Side-chain changes in a minibinder designed against a Pectinatus VRR-NUC protein

The target is a VRR-NUC domain-containing protein from Pectinatus, possibly a single domain of it.

Target sequence: MLERDLEHKFKKEVQKRLNAFVWKFVSPGIAGVPDRLVILPNGRCIFAELKKEGETLRPLQLYRRQQLQKMGMAVWVIDSNEKIREFINAYKV

Starting binder sequence: QKKKLTKEIAELFLFIQYSVQYYLKIDKAVEKGKIPKLETLEKLLVSNAKTIFKKADIDDYPLSDKDIKKIAKKVAKEYDDKYKEALEELSQ

A model of the two together, with the target as the first chain:
Amino acid sequence: MLERDLEHKFKKEVQKRLNAFVWKFVSPGIAGVPDRLVILPNGRCIFAELKKEGETLRPLQLYRRQQLQKMGMAVWVIDSNEKIREFINAYKV
Amino acid sequence: QKKKLTKEIAELFLFIQYSVQYYLKIDKAVEKGKIPKLETLEKLLVSNAKTIFKKADIDDYPLSDKDIKKIAKKVAKEYDDKYKEALEELSQ
Repeated sequence: MLERDLEHKFKKEVQKRLNAFVWKFVSPGIAGVPDRLVILPNGRCIFAELKKEGETLRPLQLYRRQQLQKMGMAVWVIDSNEKIREFINAYKV
Repeated sequence: QKKKLTKEIAELFLFIQYSVQYYLKIDKAVEKGKIPKLETLEKLLVSNAKTIFKKADIDDYPLSDKDIKKIAKKVAKEYDDKYKEALEELSQ
């Protein structure tokens, strides 16, 4: 499955099934931040990094995840349909 | 329809964007051995609002300049301990 197809499925399913916003996350002048920000109806925010199946986080992305985790933020790696299902199950009410 | 951006959601989106940028800029400043003044960091956040929304493909957001400044100040206040820790680390 192409990464772009996975991105579309993640957004569609997460917005529909969790009643959430899924937006591109951008940080001017800072590389390696996660691709997506998810905002749940209760205001909880979760980051998601989309990866092609079999790919892993690059060193800069790993460092950024560690920084975000120190801030108390969850960062998911979404590399498959199964990961999308796991994400939804983790946050469904 | 969830495509239209409410003020509350726009504020939350910007708060998270600013929080990450602020925190990461402090980390980078410590790595370089020099931290900017708080006022400088706040002004940088305020100046980035249009870019943040544009890159997220949000053309019309219901936030005034006063709203944006308030969010930037809120972020600086929220992460004041992070800034003070950085100052202390650089003094050693």

All structures and outcomes below are computed predictions, unverified by measurement.

The first design changes binder Phe13 to Met and Lys55 to Glu, and ranks far worse than the start. Phe13, in helix 1, lies against target Trp23 and Leu37, whereas Met reaches only Trp23. Glu55, in helix 2, keeps the contact with target Val26 and adds a salt bridge to target Lys24. Hydrogen bonds also form to the target backbone, but binder Leu5 and Leu12 lose contacts. The polar gains perhaps cannot repay the lost hydrophobic packing.

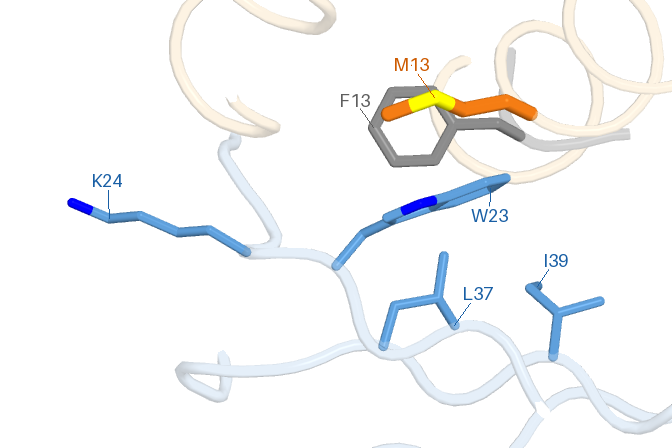
Phe13 to Met beside target Trp23, Lys24, Leu37 and Ile39, with the old side chain gray, the new one orange and the target's residues blue. Throughout, dashed lines are the polar contacts of just the one model drawn; the description keeps to bonds found in a majority of the models.

Changing binder Phe13 to Thr and Ile16 to Val is predicted to be severely damaging, and the model cannot place the binder reliably. The original pair covers Trp23, Leu37 and Cys45 on the target's strands. Both replacements are smaller and may leave this hydrophobic surface underfilled.

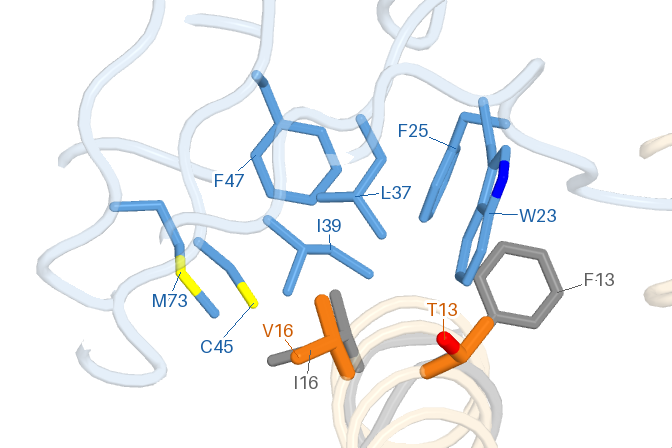
Phe13 to Thr and Ile16 to Val, with target Trp23, Phe25, Leu37 and Cys45.

With binder Leu24 changed to Met and Asp27 to Glu, the design ranks far worse and its position is uncertain. Leu24 rests against target Ile30 and Gln67, and Asp27 hydrogen-bonds to that same glutamine. Although both changes are conservative, longer and more flexible side chains may fit this spot poorly.

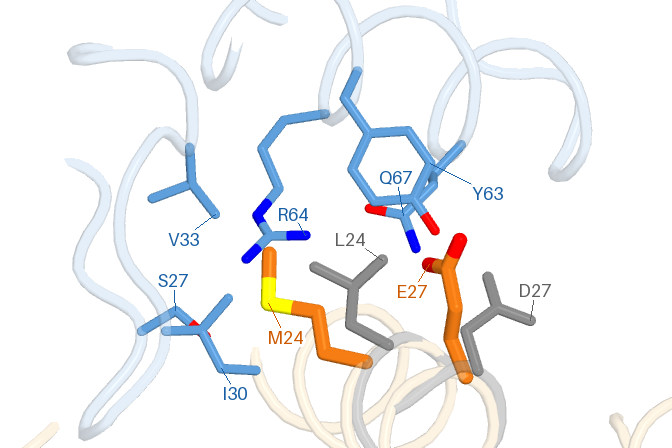
Leu24 to Met and Asp27 to Glu, laid onto the earlier pose near target Ile30 and Gln67.

Binder Tyr23 to Phe, together with Leu24 to Ala, is predicted to be strongly deleterious, leaving no dependable arrangement of the two proteins. Tyr23 contacts target Met71, and Phe retains its ring while dropping the hydroxyl. Ala removes most of the side chain that meets target Ile30 and Gln67. Either loss could be responsible.

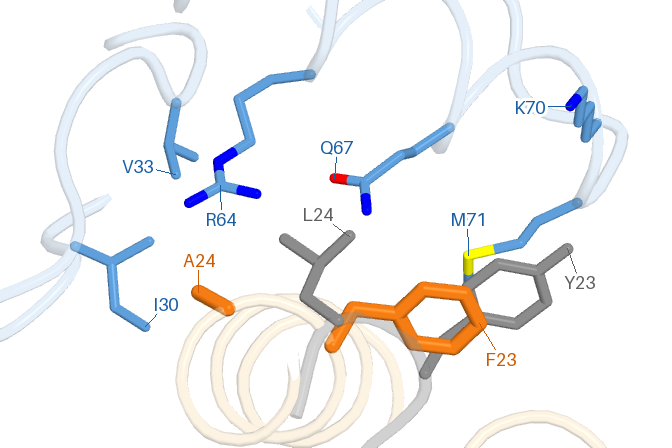
Tyr23 to Phe and Leu24 to Ala, with target Ile30, Gln67 and Met71.

A design changing binder Lys2 to Glu and Lys55 to Asn ranks better and replaces the start as the working design. Position 2, in the N-terminal loop, has no lasting target contact before or after. Asn55 touches target Val26 as Lys did, and neighbouring binder Ala56 now meets target Trp23. A shorter, uncharged side chain may let helix 2 settle closer, although the two changes cannot be separated.

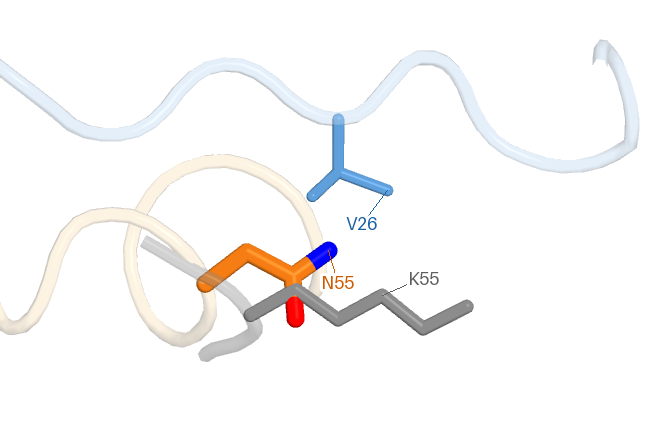
Lys55 to Asn beside target Val26.

On this new background, changing binder Gln21 to Arg and Lys28 to Leu is predicted to be highly damaging, and the binding mode becomes unclear. Gln21 only grazes target Ser27, Pro28 and Ile30, and Lys28 brushes target Gly29. Such light contacts do not explain so large a loss.

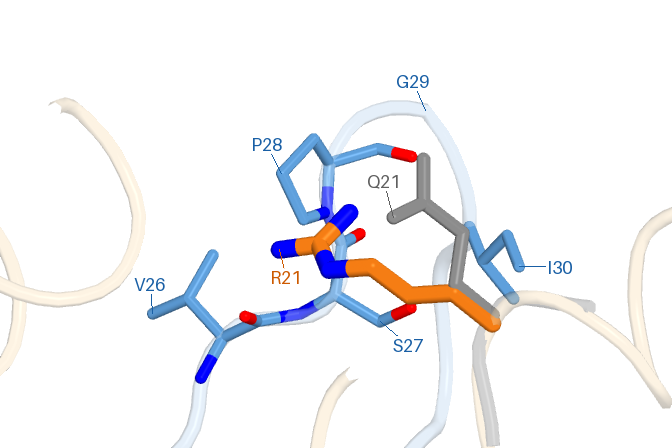
Gln21 to Arg, laid onto the earlier pose beside the target loop from Val26 to Ile30.

The binder is predicted to bind far worse when its Lys25 becomes Ile and its Asn55 becomes Met, with no trustworthy placement. Lys25 skims target Pro28 and Ile30, while Asn55 sits against target Val26. Both changes replace polar side chains with hydrophobic ones, which evidently does not guarantee a gain beside this loop. The contacts do not single out a cause.

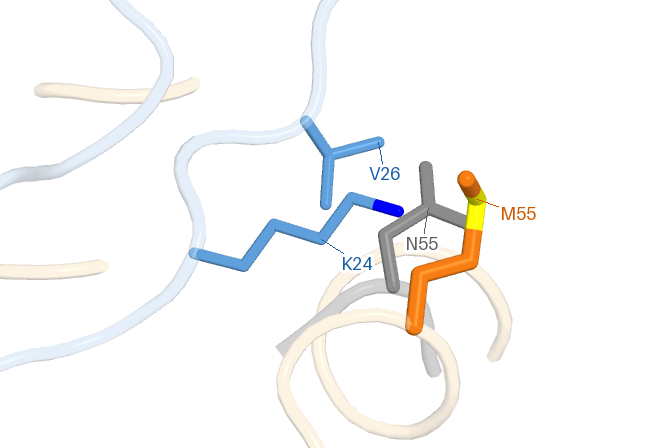
Asn55 to Met near target Lys24 and Val26.

Changing binder Val20 to Ala and Gln21 to Val also ranks far worse and leaves the complex poorly defined. Val20 fits among target Phe25, Phe47 and Leu68, whereas Gln21 is peripheral. Removing two methyl groups from that hydrophobic cluster plausibly opens a cavity, though Val21, which favors helices less than Gln, may contribute.

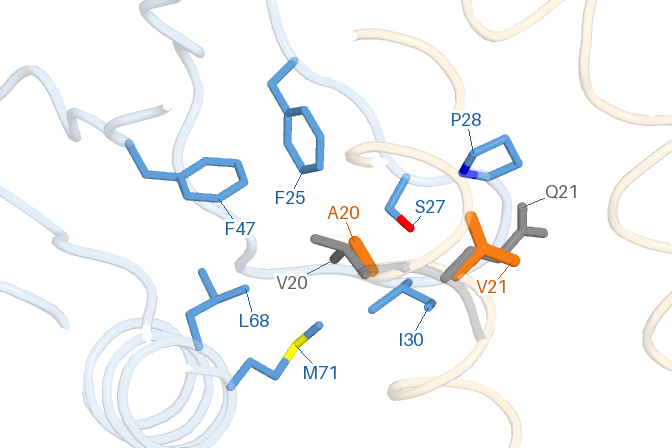
Val20 to Ala and Gln21 to Val, laid onto the earlier pose with target Phe25, Pro28, Phe47 and Leu68.

The combination of binder Tyr23 to Arg and Ala56 to Met is predicted to be very deleterious, and no convincing complex emerges. Arg puts a charge where an aromatic ring lay against target Met71. Met needs much more room than Ala56, which already touches target Trp23, so crowding is also possible.

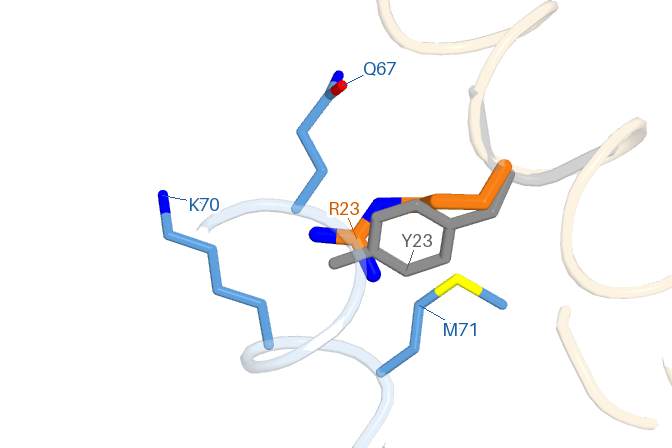
Tyr23 to Arg, laid onto the earlier pose near target Gln67, Lys70 and Met71.

A design with binder Gln21 changed to Met and Asn48 to Gln ranks far below the working design, and its docking is unreliable. Both positions face target Pro28, Gln21 lightly and Asn48, from helix 2, more firmly. This loop may leave little freedom for either a longer amide or the loss of a polar group.

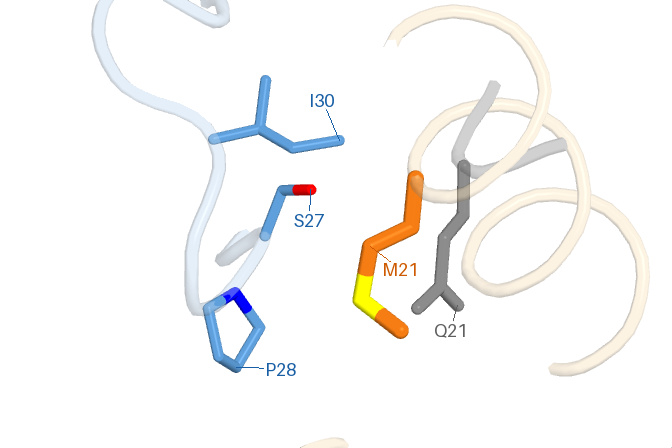
Gln21 to Met near target Ser27, Pro28 and Ile30.

Changing binder Lys3 to Pro and Gln17 to Ala is predicted to be beneficial, and both changes join Glu2 and Asn55 in the working design. Pro3 gives up the lysine's hydrogen bond to target Asn19, but still touches Asn19 and Phe21 and adds target Ala20. Ala17 retains the contact with target Phe25, while binder Leu12 loses target Ile39. Proline may steady the N-terminal loop, and alanine may suit both its helix and the aromatic neighbour, but their separate shares are unknown.

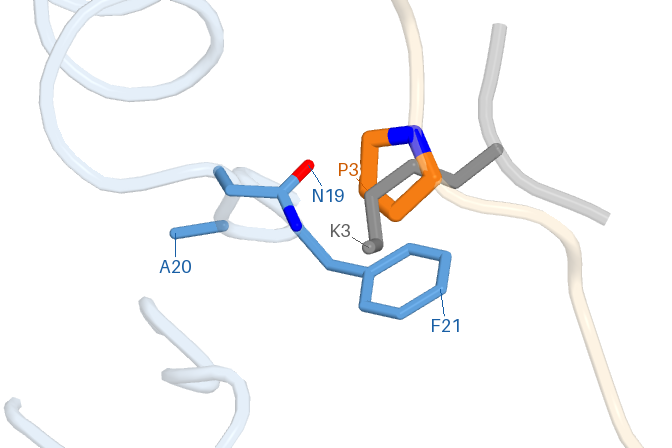
Lys3 to Pro beside target Asn19, Ala20 and Phe21.

When binder Tyr23 becomes Trp and Leu24 becomes Lys, the design ranks far worse, with its orientation unresolved. Trp offers a bulkier ring to target Met71. Lys brings a positive charge to the site by target Ile30 and Gln67, where the compact, nonpolar leucine probably fits better.

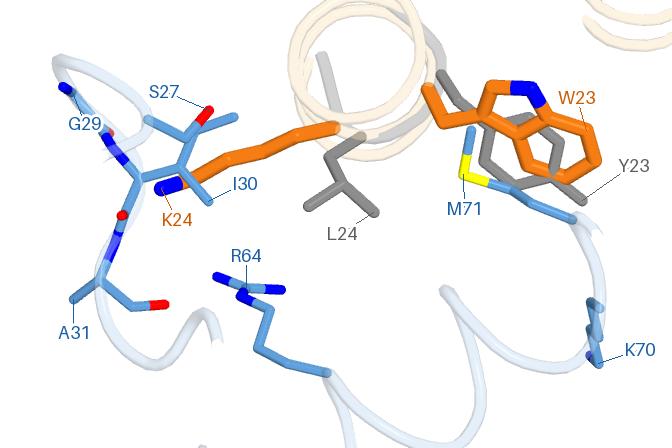
Tyr23 to Trp and Leu24 to Lys, laid onto the earlier pose with target Ile30, Arg64, Lys70 and Met71.

Binder Pro3 to Tyr, paired with Tyr23 to Met, is predicted to be severely damaging, and the model is unsure where the binder sits. The pair removes both the rigid ring beside target Asn19, Ala20 and Phe21 and the aromatic ring against target Met71. Greater flexibility at either site might loosen the fit.

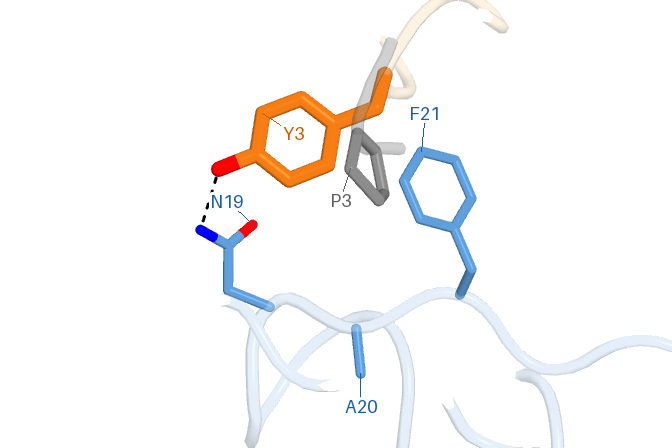
Pro3 to Tyr near target Asn19, Ala20 and Phe21.

Changing binder Asn55 to Tyr and Lys84 to Glu is predicted to be neutral, so the working design is retained. Tyr55 extends the contact from target Val26 to target Lys24 and Phe25, while position 84, in helix 3, has no stable target contact in either form. There appears to be room for a large side chain at position 55, but the broader contact brings no evident gain in this pairing.

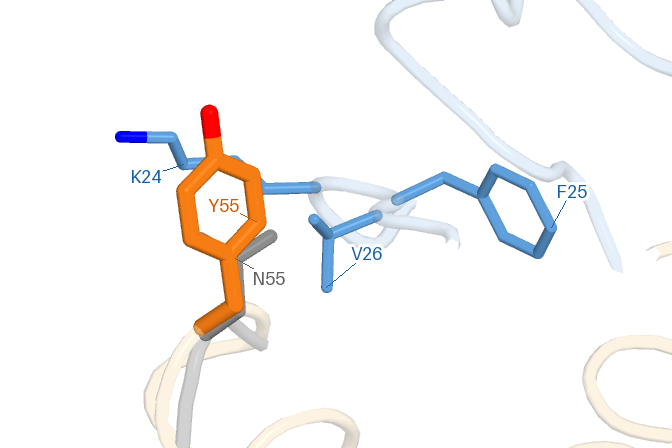
Asn55 to Tyr beside target Lys24, Phe25 and Val26.

With binder Tyr23 changed to Leu and Glu31 to Asp, the binder is predicted to bind far worse and cannot be positioned with confidence. Leu is hydrophobic but lacks the flat ring that meets target Met71. Asp is one carbon shorter than Glu and may fall short of the hydrogen bond to target Tyr63.

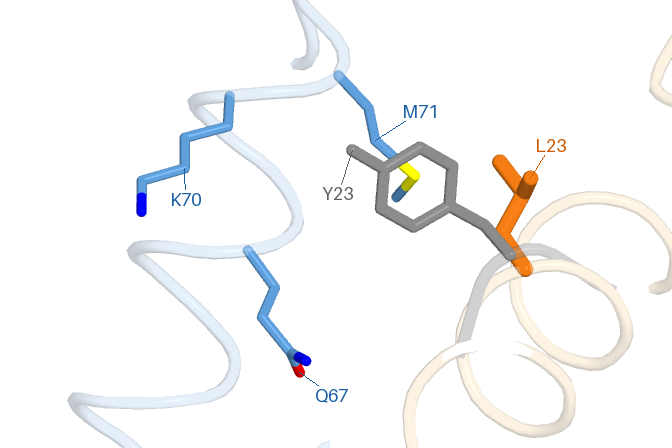
Tyr23 to Leu near target Gln67, Lys70 and Met71.

Changing binder Lys4 to Tyr and Tyr23 to Gly ranks far worse, again without a well-defined complex. Lys4 makes only glancing contact with target Phe21. Gly removes the whole side chain facing target Met71 and tends to destabilize helices. Every design that replaces Tyr23 fares badly, suggesting that tyrosine itself matters, although each carries a second change.

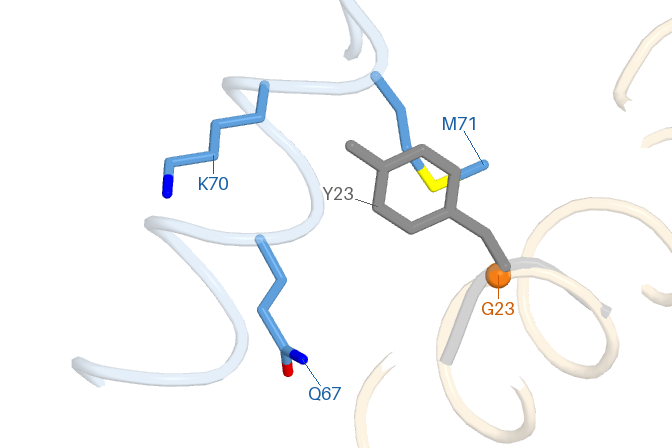
Tyr23 to Gly, laid onto the earlier pose near target Gln67, Lys70 and Met71.

The best design overall carries binder Lys2 to Glu, Lys3 to Pro, Gln17 to Ala and Lys55 to Asn. It ranks far better than the start, and its interface is predicted with confidence.

Final binder sequence: QEPKLTKEIAELFLFIAYSVQYYLKIDKAVEKGKIPKLETLEKLLVSNAKTIFKNADIDDYPLSDKDIKKIAKKVAKEYDDKYKEALEELSQ

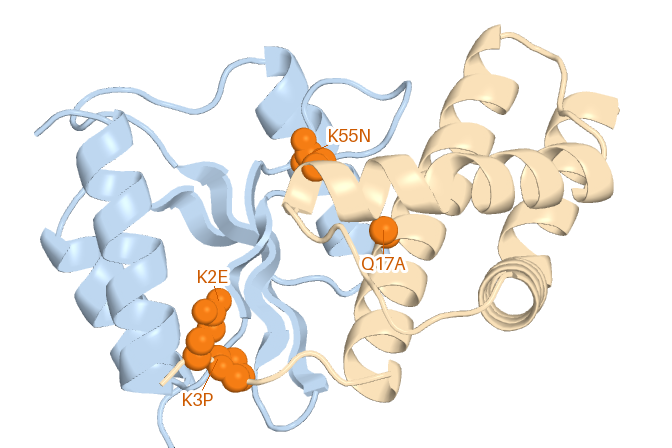
The whole final complex, with the target pale blue, the binder pale orange and the side chains that differ from the start as orange spheres.

For this target, the predictions favor a helix that lays hydrophobic side chains across the strands. Binder Ile9, Leu12, Phe13 and Ile16 together cover target Phe21, Trp23, Leu37, Ile39 and Cys45, while binder Val20 fills the space by target Phe25, Phe47 and Leu68. Further along, they favor keeping binder Tyr23 against target Met71 and binder Leu24 against target Ile30, with binder Asp27 and Glu31 hydrogen-bonding to target Gln67 and Tyr63. Around this core, the preferred binder has proline at position 3, alanines at 17 and 56, and Asn or Tyr at 55.

Because all changes come in pairs, the cautions for single binder positions are inferences. The predictions disfavor shrinking the hydrophobic core, replacing Tyr23 or Leu24, and altering the length of the two hydrogen-bonding acids. They also disfavor disturbing binder Gln21, Lys25, Lys28 and Asn48 beside the target's Pro28 loop, even where the contacts look slight.